Interviewer: The target is aspartate 1-decarboxylase, with this sequence: MNISLLRTKIHRATVTGADLNYEGSVSICPDLIKASGLLMNERVDIYNCNNGARFSTYVIKGKKGEICLNGAAARHVQKGDLVIICSYCGLSMDEAKKHEPTVVFVNAKNKVTEKRKEDRKNNK

The starting nanobody, numbered sequentially along its chain, is: DVQLVESGGGLVQPGGSLRLSCAASESISSIYGLAWYRQGPGEQRELVAVIFSDGDTDYADSVKGRFTISRDNAKNMVYLLMSNLRPEDTAVYYCNRLGDGPWGQGTQVTVSS

A model of the two together, with the target as the first chain:
């Protein structure tokens, strides 16, 4: 039996743009892609802290500092909104017991301020 | 994993200067950020200075204007130049990838007359 667990999260990144005229995706700063371990075209769920919207899209490479929501996703954000960008993975129960998701924290310019692995049971 | 080794600590008088070095086992030009932290006796580790991949820097308020973080990508080195040192700067100083990876042994800085 496989269950879905958080693989990686970028916590409270700042939306830098919204582009209705591009194919649906999220353009993510290269440093955030590297820190989070997100892959090109990986499915992500995005949670908007400002308006409560929750939606899915896929990752593409953006410019430095960029978090841009493209296509239909642009309707769910405004520039300056804070978003949580999550990717999930399917794991067996044995794998899940050992799993530690990656969490990336950022400042208002979308620069990494902290990266860590989190174990929910021992997160103190 | 990138291994980071701190050096350059020592005993210095108040008002003095010291340069800490952080040697990386791999190229630092592709690393999203490197930072110096410090931990005094009985205190929690605190962020002191950070240098990002694009060369931008940021500092804790307690060290602004006195400390300078810099890097040399060719030598895989990150530096912390500490000027006008005060007794409260006494701590073990650590270099780390913003919490990503293991902490090294650190380097002791003692500011005392």
């Amino acid at each position: 039996m496989n269950i879905s667990l958080l693989r990686t999260k970028i916590h409270r990144a700042t939306v830098t743009g919204a582009d209705l005229n591009y194919e649906g995706s999220v353009s993510i700063c290269p440093d955030l892609i590297k820190a989070s371990g997100l892959l090109m075209n990986e499915r992500v769920d995005i949670y908007n802290c400002n308006n409560g919207a929750r939606f899915s899209t896929y990752v593409i490479k953006g410019k430095k500092g960029e978090i841009c929501l493209n296509g239909a996703a642009a309707r769910h954000v405004q520039k300056g909104d804070l978003v949580i960008i999550c990717s999930y993975c399917g794991l067996s129960m044995d794998e899940a017991k050992k799993h530690e998701p990656t969490v990336v924290f950022v400042n208002a310019k979308n620069k990494v301020t902290e990266k860590r692995k989190e174990d929910r049971k021992n997160n103190k | 994993d990138v291994q980071l080794v701190e050096s350059g600590g020592g005993l210095v008088q108040p008002g003095g200067s010291l340069r800490l070095s952080c040697a990386a086992s791999e190229s630092i030009s592709s690393i999203y950020g490197l930072a110096w932290y410090r931990q005094g006796p009985g205190e929690q580790r605190e962020l002191v200075a950070v240098i990002f991949s694009d060369g931008d820097t940021d500092y804790a308020d307690s060290v602004k204007g006195r400390f300078t973080i810099s890097r040399d990508n060719a030598k895989n080195m990150v530096y912390l130049l500490m000027s006008n040192l005060r007794p409260e700067d006494t701590a073990v100083y650590y270099c780390n990838r913003l919490g990503d990876g293991p902490w090294g042994q650190g380097t002791q800085v003692t500011v005392s007359s």

All structures and binding outcomes here are computer predictions, not measurements.

Would a nanobody with Asp56→Asn and Leu98→Val bind better or worse?

Designer: Far worse, the model predicts. In CDR2, Asp56 forms a salt bridge with target Lys111. In CDR3, Leu98 rests against target Val112 and Thr113 and makes a backbone hydrogen bond with Lys115. The variant has no reliable pose, and either mutation could be responsible.

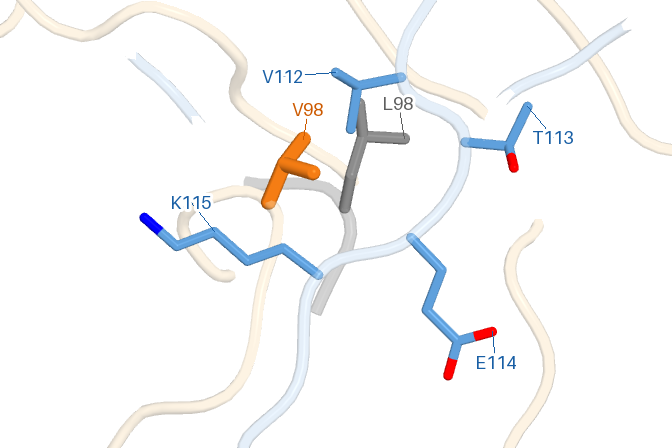
Leu98→Val near target Val112 to Lys115, with the old side chain gray, the new one orange and target residues blue. Dashes in these pictures mark polar contacts in a single prediction; the discussion ignores those that don't recur across predictions.

Interviewer: Which way does Ser30→Asp shift affinity?

Designer: Neither way; predicted affinity is about the same. Ser30, in CDR1, has a backbone hydrogen bond with target Lys34, while aspartate only grazes that lysine and forms no salt bridge. The parent sequence keeps serine.

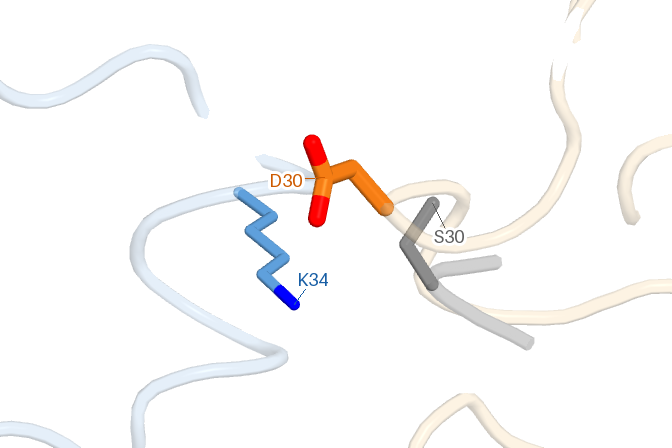
Ser30→Asp beside target Lys34.

Interviewer: Is Phe52→Leu with Asp54→Pro a gain or a loss?

Designer: A large predicted loss. Both CDR2 residues meet target Lys111, Phe52 by packing and Asp54 through a salt bridge. The variant gives up a ring and a charge together, and finds no dependable pose.

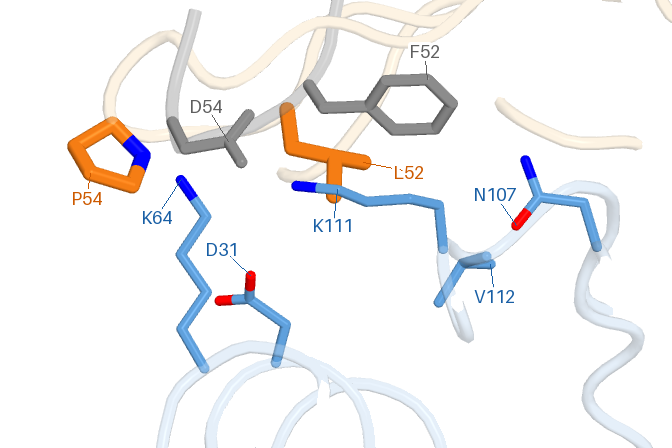
Phe52→Leu and Asp54→Pro near target Lys64, Lys111 and Val112.

Interviewer: Tyr32→Phe with Asp100→Glu: tighter, looser or the same?

Designer: Much looser, by prediction. Tyr32, in CDR1, lies against target Asp31, Ala35 and Val112. Asp100, in CDR3, holds target Lys115 by a salt bridge and a backbone hydrogen bond. Both mutations are conservative, yet the pose becomes uncertain, and their effects can't be separated.

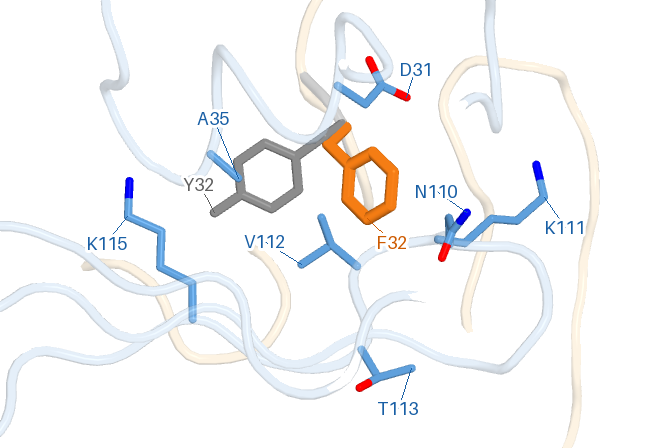
Tyr32→Phe laid onto the parent's pose, near target Asp31, Ala35 and Val112.

Interviewer: Does Asp54→Trp bind better or worse than the parent sequence?

Designer: It is expected to bind far worse, with no settled pose. A bulky neutral ring can't replace the salt bridge to target Lys111, which suggests that charge or small size matters here.

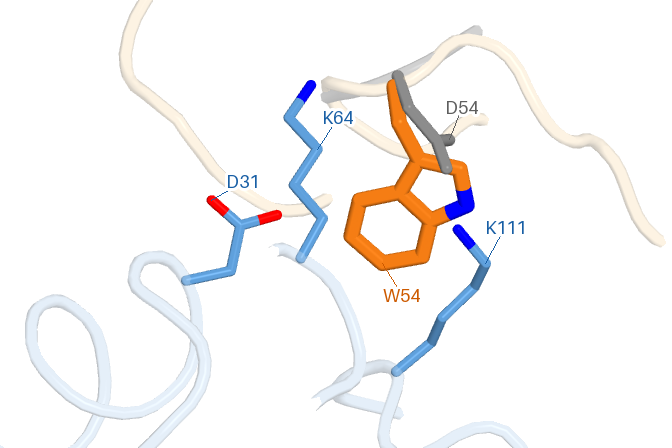
Asp54→Trp laid onto the parent's pose, near target Asp31, Lys64 and Lys111.

Interviewer: Where does affinity go with Phe52→Tyr and Thr57→Ile?

Designer: Upward, in the prediction, and this becomes the parent sequence. Tyr52 keeps the packing on target Lys111, adds Val112, and hydrogen-bonds to the Val112 backbone. Binder Tyr32 now reaches target Lys115, and binder Asp54 gains a salt bridge to target Lys64, though it also nears the like-charged Asp31. Position 57, in CDR2, has no lasting contact either way, so tyrosine is the likelier cause, but this pair can't prove it.

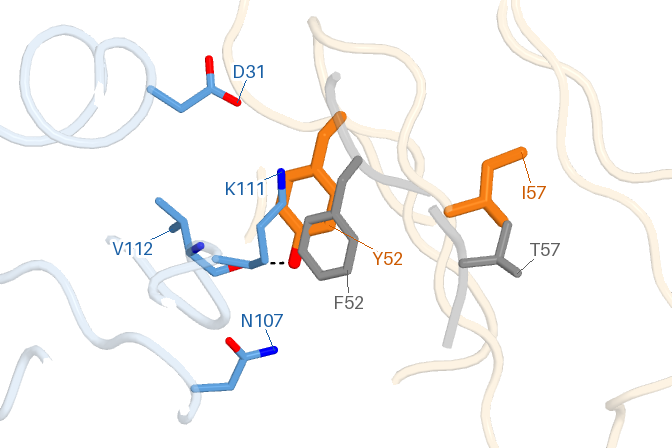
Phe52→Tyr and Thr57→Ile, with target Asn107, Lys111 and Val112.

Interviewer: Would Tyr32→Pro be a gain or a loss?

Designer: A heavy computed loss, leaving no credible pose. The tyrosine spans target Asp31, Ala35, Val112 and Lys115. Proline can't cover that surface and may also distort the loop.

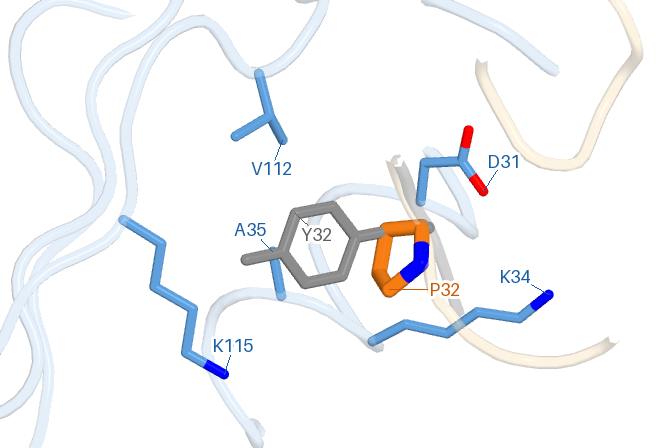
Tyr32→Pro laid onto the parent's pose, near target Asp31, Ala35, Val112 and Lys115.

Interviewer: What's the verdict on Tyr52→Phe, with Ile57 retained?

Designer: Much looser, as modelled. Phenylalanine still touches target Lys111 but loses both the packing and the hydrogen bond with Val112. Only the hydroxyl differs, so it probably anchors the ring and explains the earlier gain.

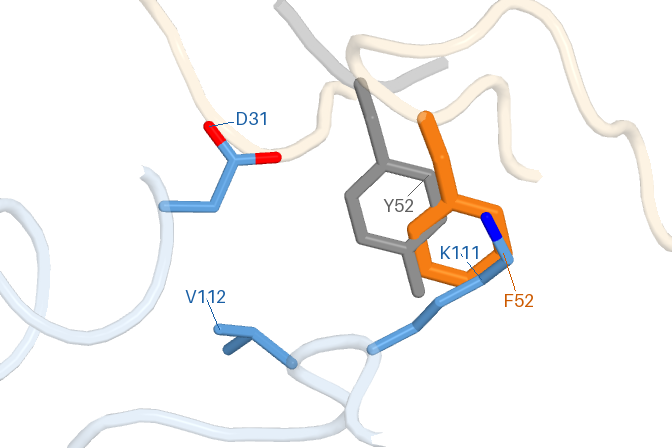
Tyr52→Phe beside target Lys111 and Val112.

Interviewer: Is Leu98→Arg better or worse?

Designer: Worse, by prediction. Arginine keeps leucine's contacts and adds a salt bridge to target Asp31 and a hydrogen bond to the Val112 backbone. The pose shifts, bringing the binder's framework residues Tyr37 and Leu47 onto target Thr113. But binder Tyr32 loses target Ala35, Val112 and Lys115, which may outweigh the additions.

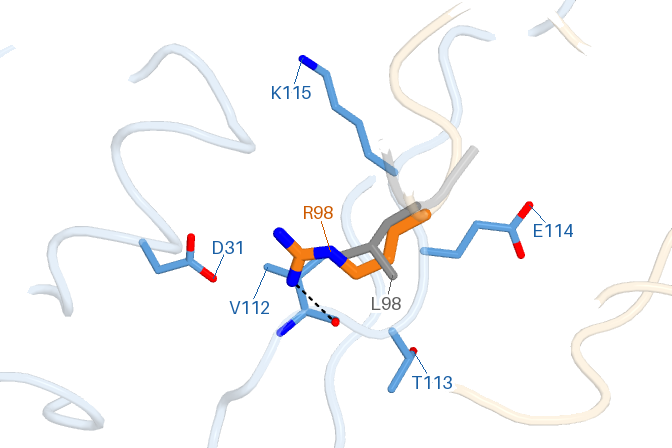
Leu98→Arg with target Asp31 and Val112 to Lys115.

Interviewer: In which direction does Asp56→Trp move affinity?

Designer: Downward, the model says. Tryptophan lies against target Lys109 and Lys111 but gives up aspartate's salt bridges to Lys64 and Lys111. Binder Asp54 loses its bridge to Lys64 too. These lysines seem to favor opposite charge over bulk.

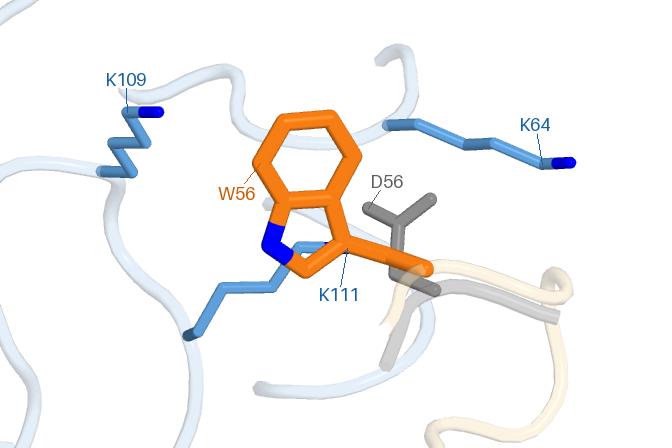
Asp56→Trp among target Lys64, Lys109 and Lys111.

Interviewer: And Leu98→Thr, gain or loss?

Designer: A large predicted gain, making this the new parent sequence. Threonine lets go of target Val112 but keeps Thr113 and the backbone bond to Lys115. The pose shifts: binder Tyr32 hydrogen-bonds to the target's Val112 backbone, while binder Tyr37 bonds to the Thr113 backbone and leans on Glu114. Tyr32 leaves target Ala35 and Lys115, and binder Ser53 loses its hydrogen bond to target Asp31. A small polar residue may let the tyrosines settle against the target's backbone.

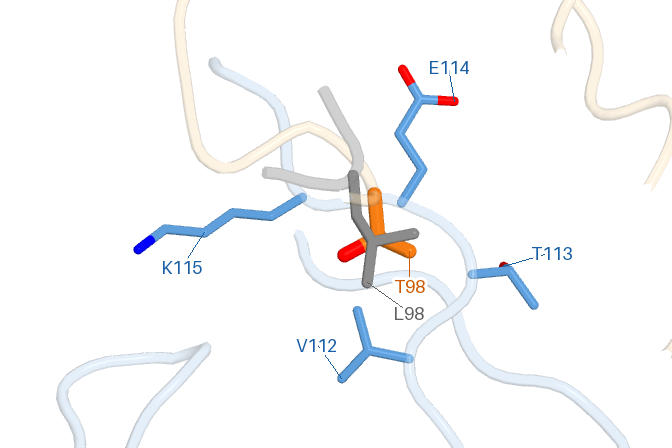
Leu98→Thr beside target Val112 to Lys115.

Interviewer: Tighter or looser with Tyr52→Lys and Thr98→Asp?

Designer: Far looser in the model, with no trustworthy pose. Lysine removes the ring and hydroxyl that hold target Val112 and puts positive charge near Lys111. Aspartate replaces the threonine on target Thr113, bringing negative charge near Glu114. Either could hurt.

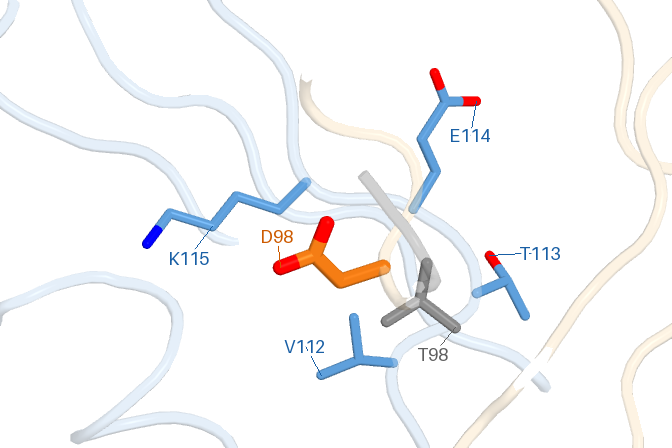
Thr98→Asp laid onto the parent's pose, near target Val112 to Lys115.

Interviewer: Would Tyr52→Asp with Asp56→Trp bind better or worse?

Designer: Far worse is the prediction, and no clear pose emerges. The variant removes Tyr52's hold on target Val112 and Asp56's salt bridges, now to target Lys109 and Lys111. A new acid at 52 apparently doesn't compensate.

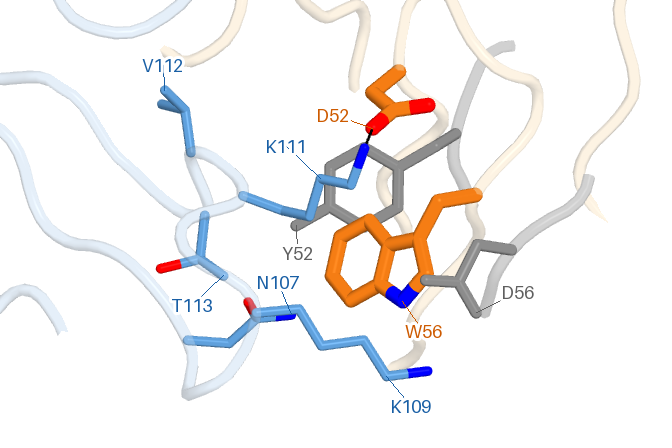
Tyr52→Asp and Asp56→Trp near target Lys109, Lys111 and Val112.

Interviewer: How does affinity respond to Asp54→Asn with Asp100→Glu?

Designer: Predicted affinity drops sharply, and the pose is unresolved. Asparagine keeps Asp54's shape but lacks the charge that pairs with target Lys64 and Lys111. Asp100 now only brushes target Lys115, so I suspect position 54, though neither mutation is isolated.

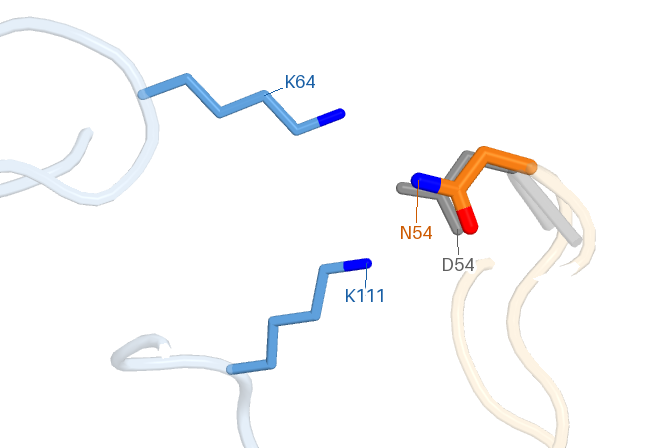
Asp54→Asn laid onto the parent's pose, near target Lys64 and Lys111.

Interviewer: Is Tyr52→His with Thr98→Phe a gain or a loss?

Designer: A large computed loss. Histidine keeps target Lys111 but loses Val112. Phenylalanine covers target Val112 through Glu114 and keeps the backbone bond to Lys115. The pose shifts, and binder Tyr32 and Ser53 gain contacts around target Asp31 to Ala35. However, Tyr32 and Tyr37 both lose their hydrogen bonds to the target's backbone, and extra packing seems a poor substitute.

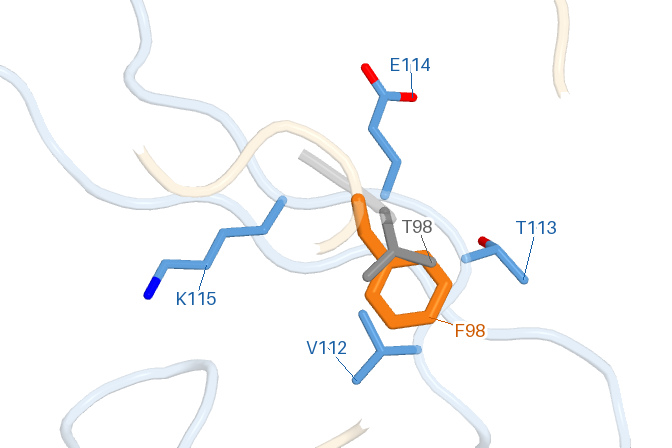
Thr98→Phe beside target Val112 to Lys115.

Interviewer: Your verdict on Tyr32→Trp with Gly99→Ser?

Designer: Much looser, by prediction, with no convincing pose. Tryptophan is larger and lacks the hydroxyl that reaches target Val112. Gly99, in CDR3, only skims target Glu114 and Lys115, though serine could restrict the loop. The cause remains open.

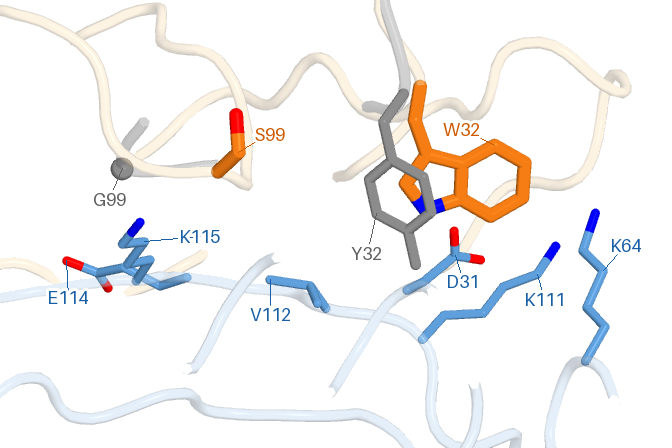
Tyr32→Trp and Gly99→Ser laid onto the parent's pose, near target Asp31, Val112, Glu114 and Lys115.

Interviewer: Better or worse with Tyr32→Phe and Asp54→Ala?

Designer: Far worse, the model predicts, and it can't place the binder reliably. The pair removes both the hydroxyl bonded to target Val112 and the charge bridging target Lys64 and Lys111.

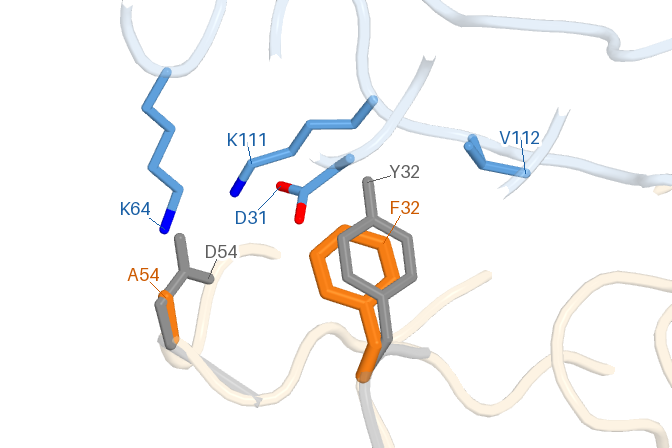
Tyr32→Phe and Asp54→Ala laid onto the parent's pose, near target Lys64, Lys111 and Val112.

Interviewer: Which way does Tyr32→Phe alone move affinity?

Designer: Steeply downward, as computed. The ring stays on target Asp31 and picks up Lys111, as does binder Asp56, but its packing and hydrogen bond with target Val112 disappear. As at position 52, the hydroxyl appears essential.

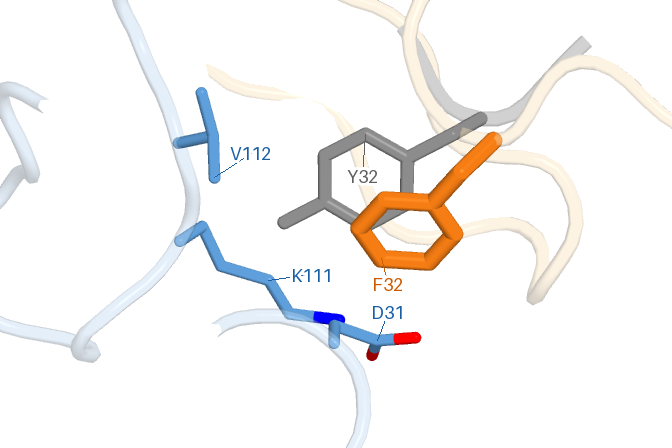
Tyr32→Phe with target Asp31, Lys111 and Val112.

Interviewer: Would Asp54→Ile be a gain or a loss?

Designer: A large predicted loss, without a well-defined pose. A hydrophobic side chain can't form salt bridges with target Lys64 and Lys111. That fits every replacement tried here, since each removes the charge.

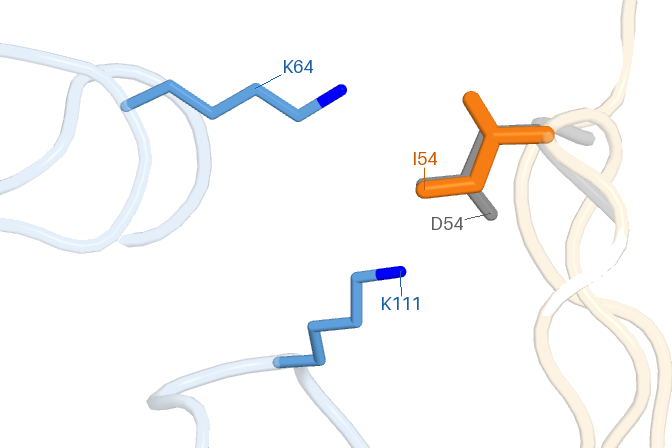
Asp54→Ile laid onto the parent's pose, near target Lys64 and Lys111.

Interviewer: Which design comes out best overall?

Designer: The one carrying Phe52→Tyr, Thr57→Ile and Leu98→Thr. It has a confidently modelled interface and is predicted to bind far better than the start: DVQLVESGGGLVQPGGSLRLSCAASESISSIYGLAWYRQGPGEQRELVAVIYSDGDIDYADSVKGRFTISRDNAKNMVYLLMSNLRPEDTAVYYCNRTGDGPWGQGTQVTVSS

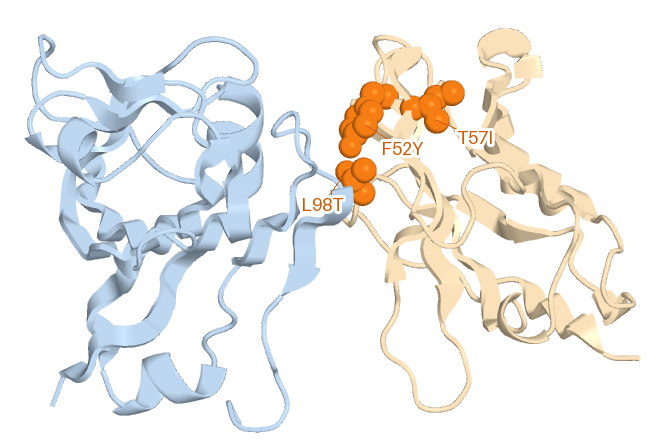
The whole final complex, with the target pale blue, the binder pale orange and the changed side chains as orange spheres.

Interviewer: What does this target want from a binder?

Designer: The predictions favor hydrogen bonds to the target's backbone from Val112 to Lys115. Binder positions 32 and 52 need tyrosines, whose hydroxyls both reach Val112, while framework Tyr37 bonds to Thr113. At 98, small polar threonine does best, resting on Thr113 and pairing backbones with Lys115.

They also favor negative charge facing the target's lysines: binder Asp54 for Lys64 and Lys111, and Asp56 for Lys109 and Lys111. Binder Leu47 against target Thr113 and Asp58 bonded to target Asn107 complete the interface, though they, like Tyr37, are never varied.

Avoid removing either hydroxyl at 32 or 52, trading the aspartates at 54 and 56 for neutral residues, or putting a bulky side chain at 98, even one that adds contacts.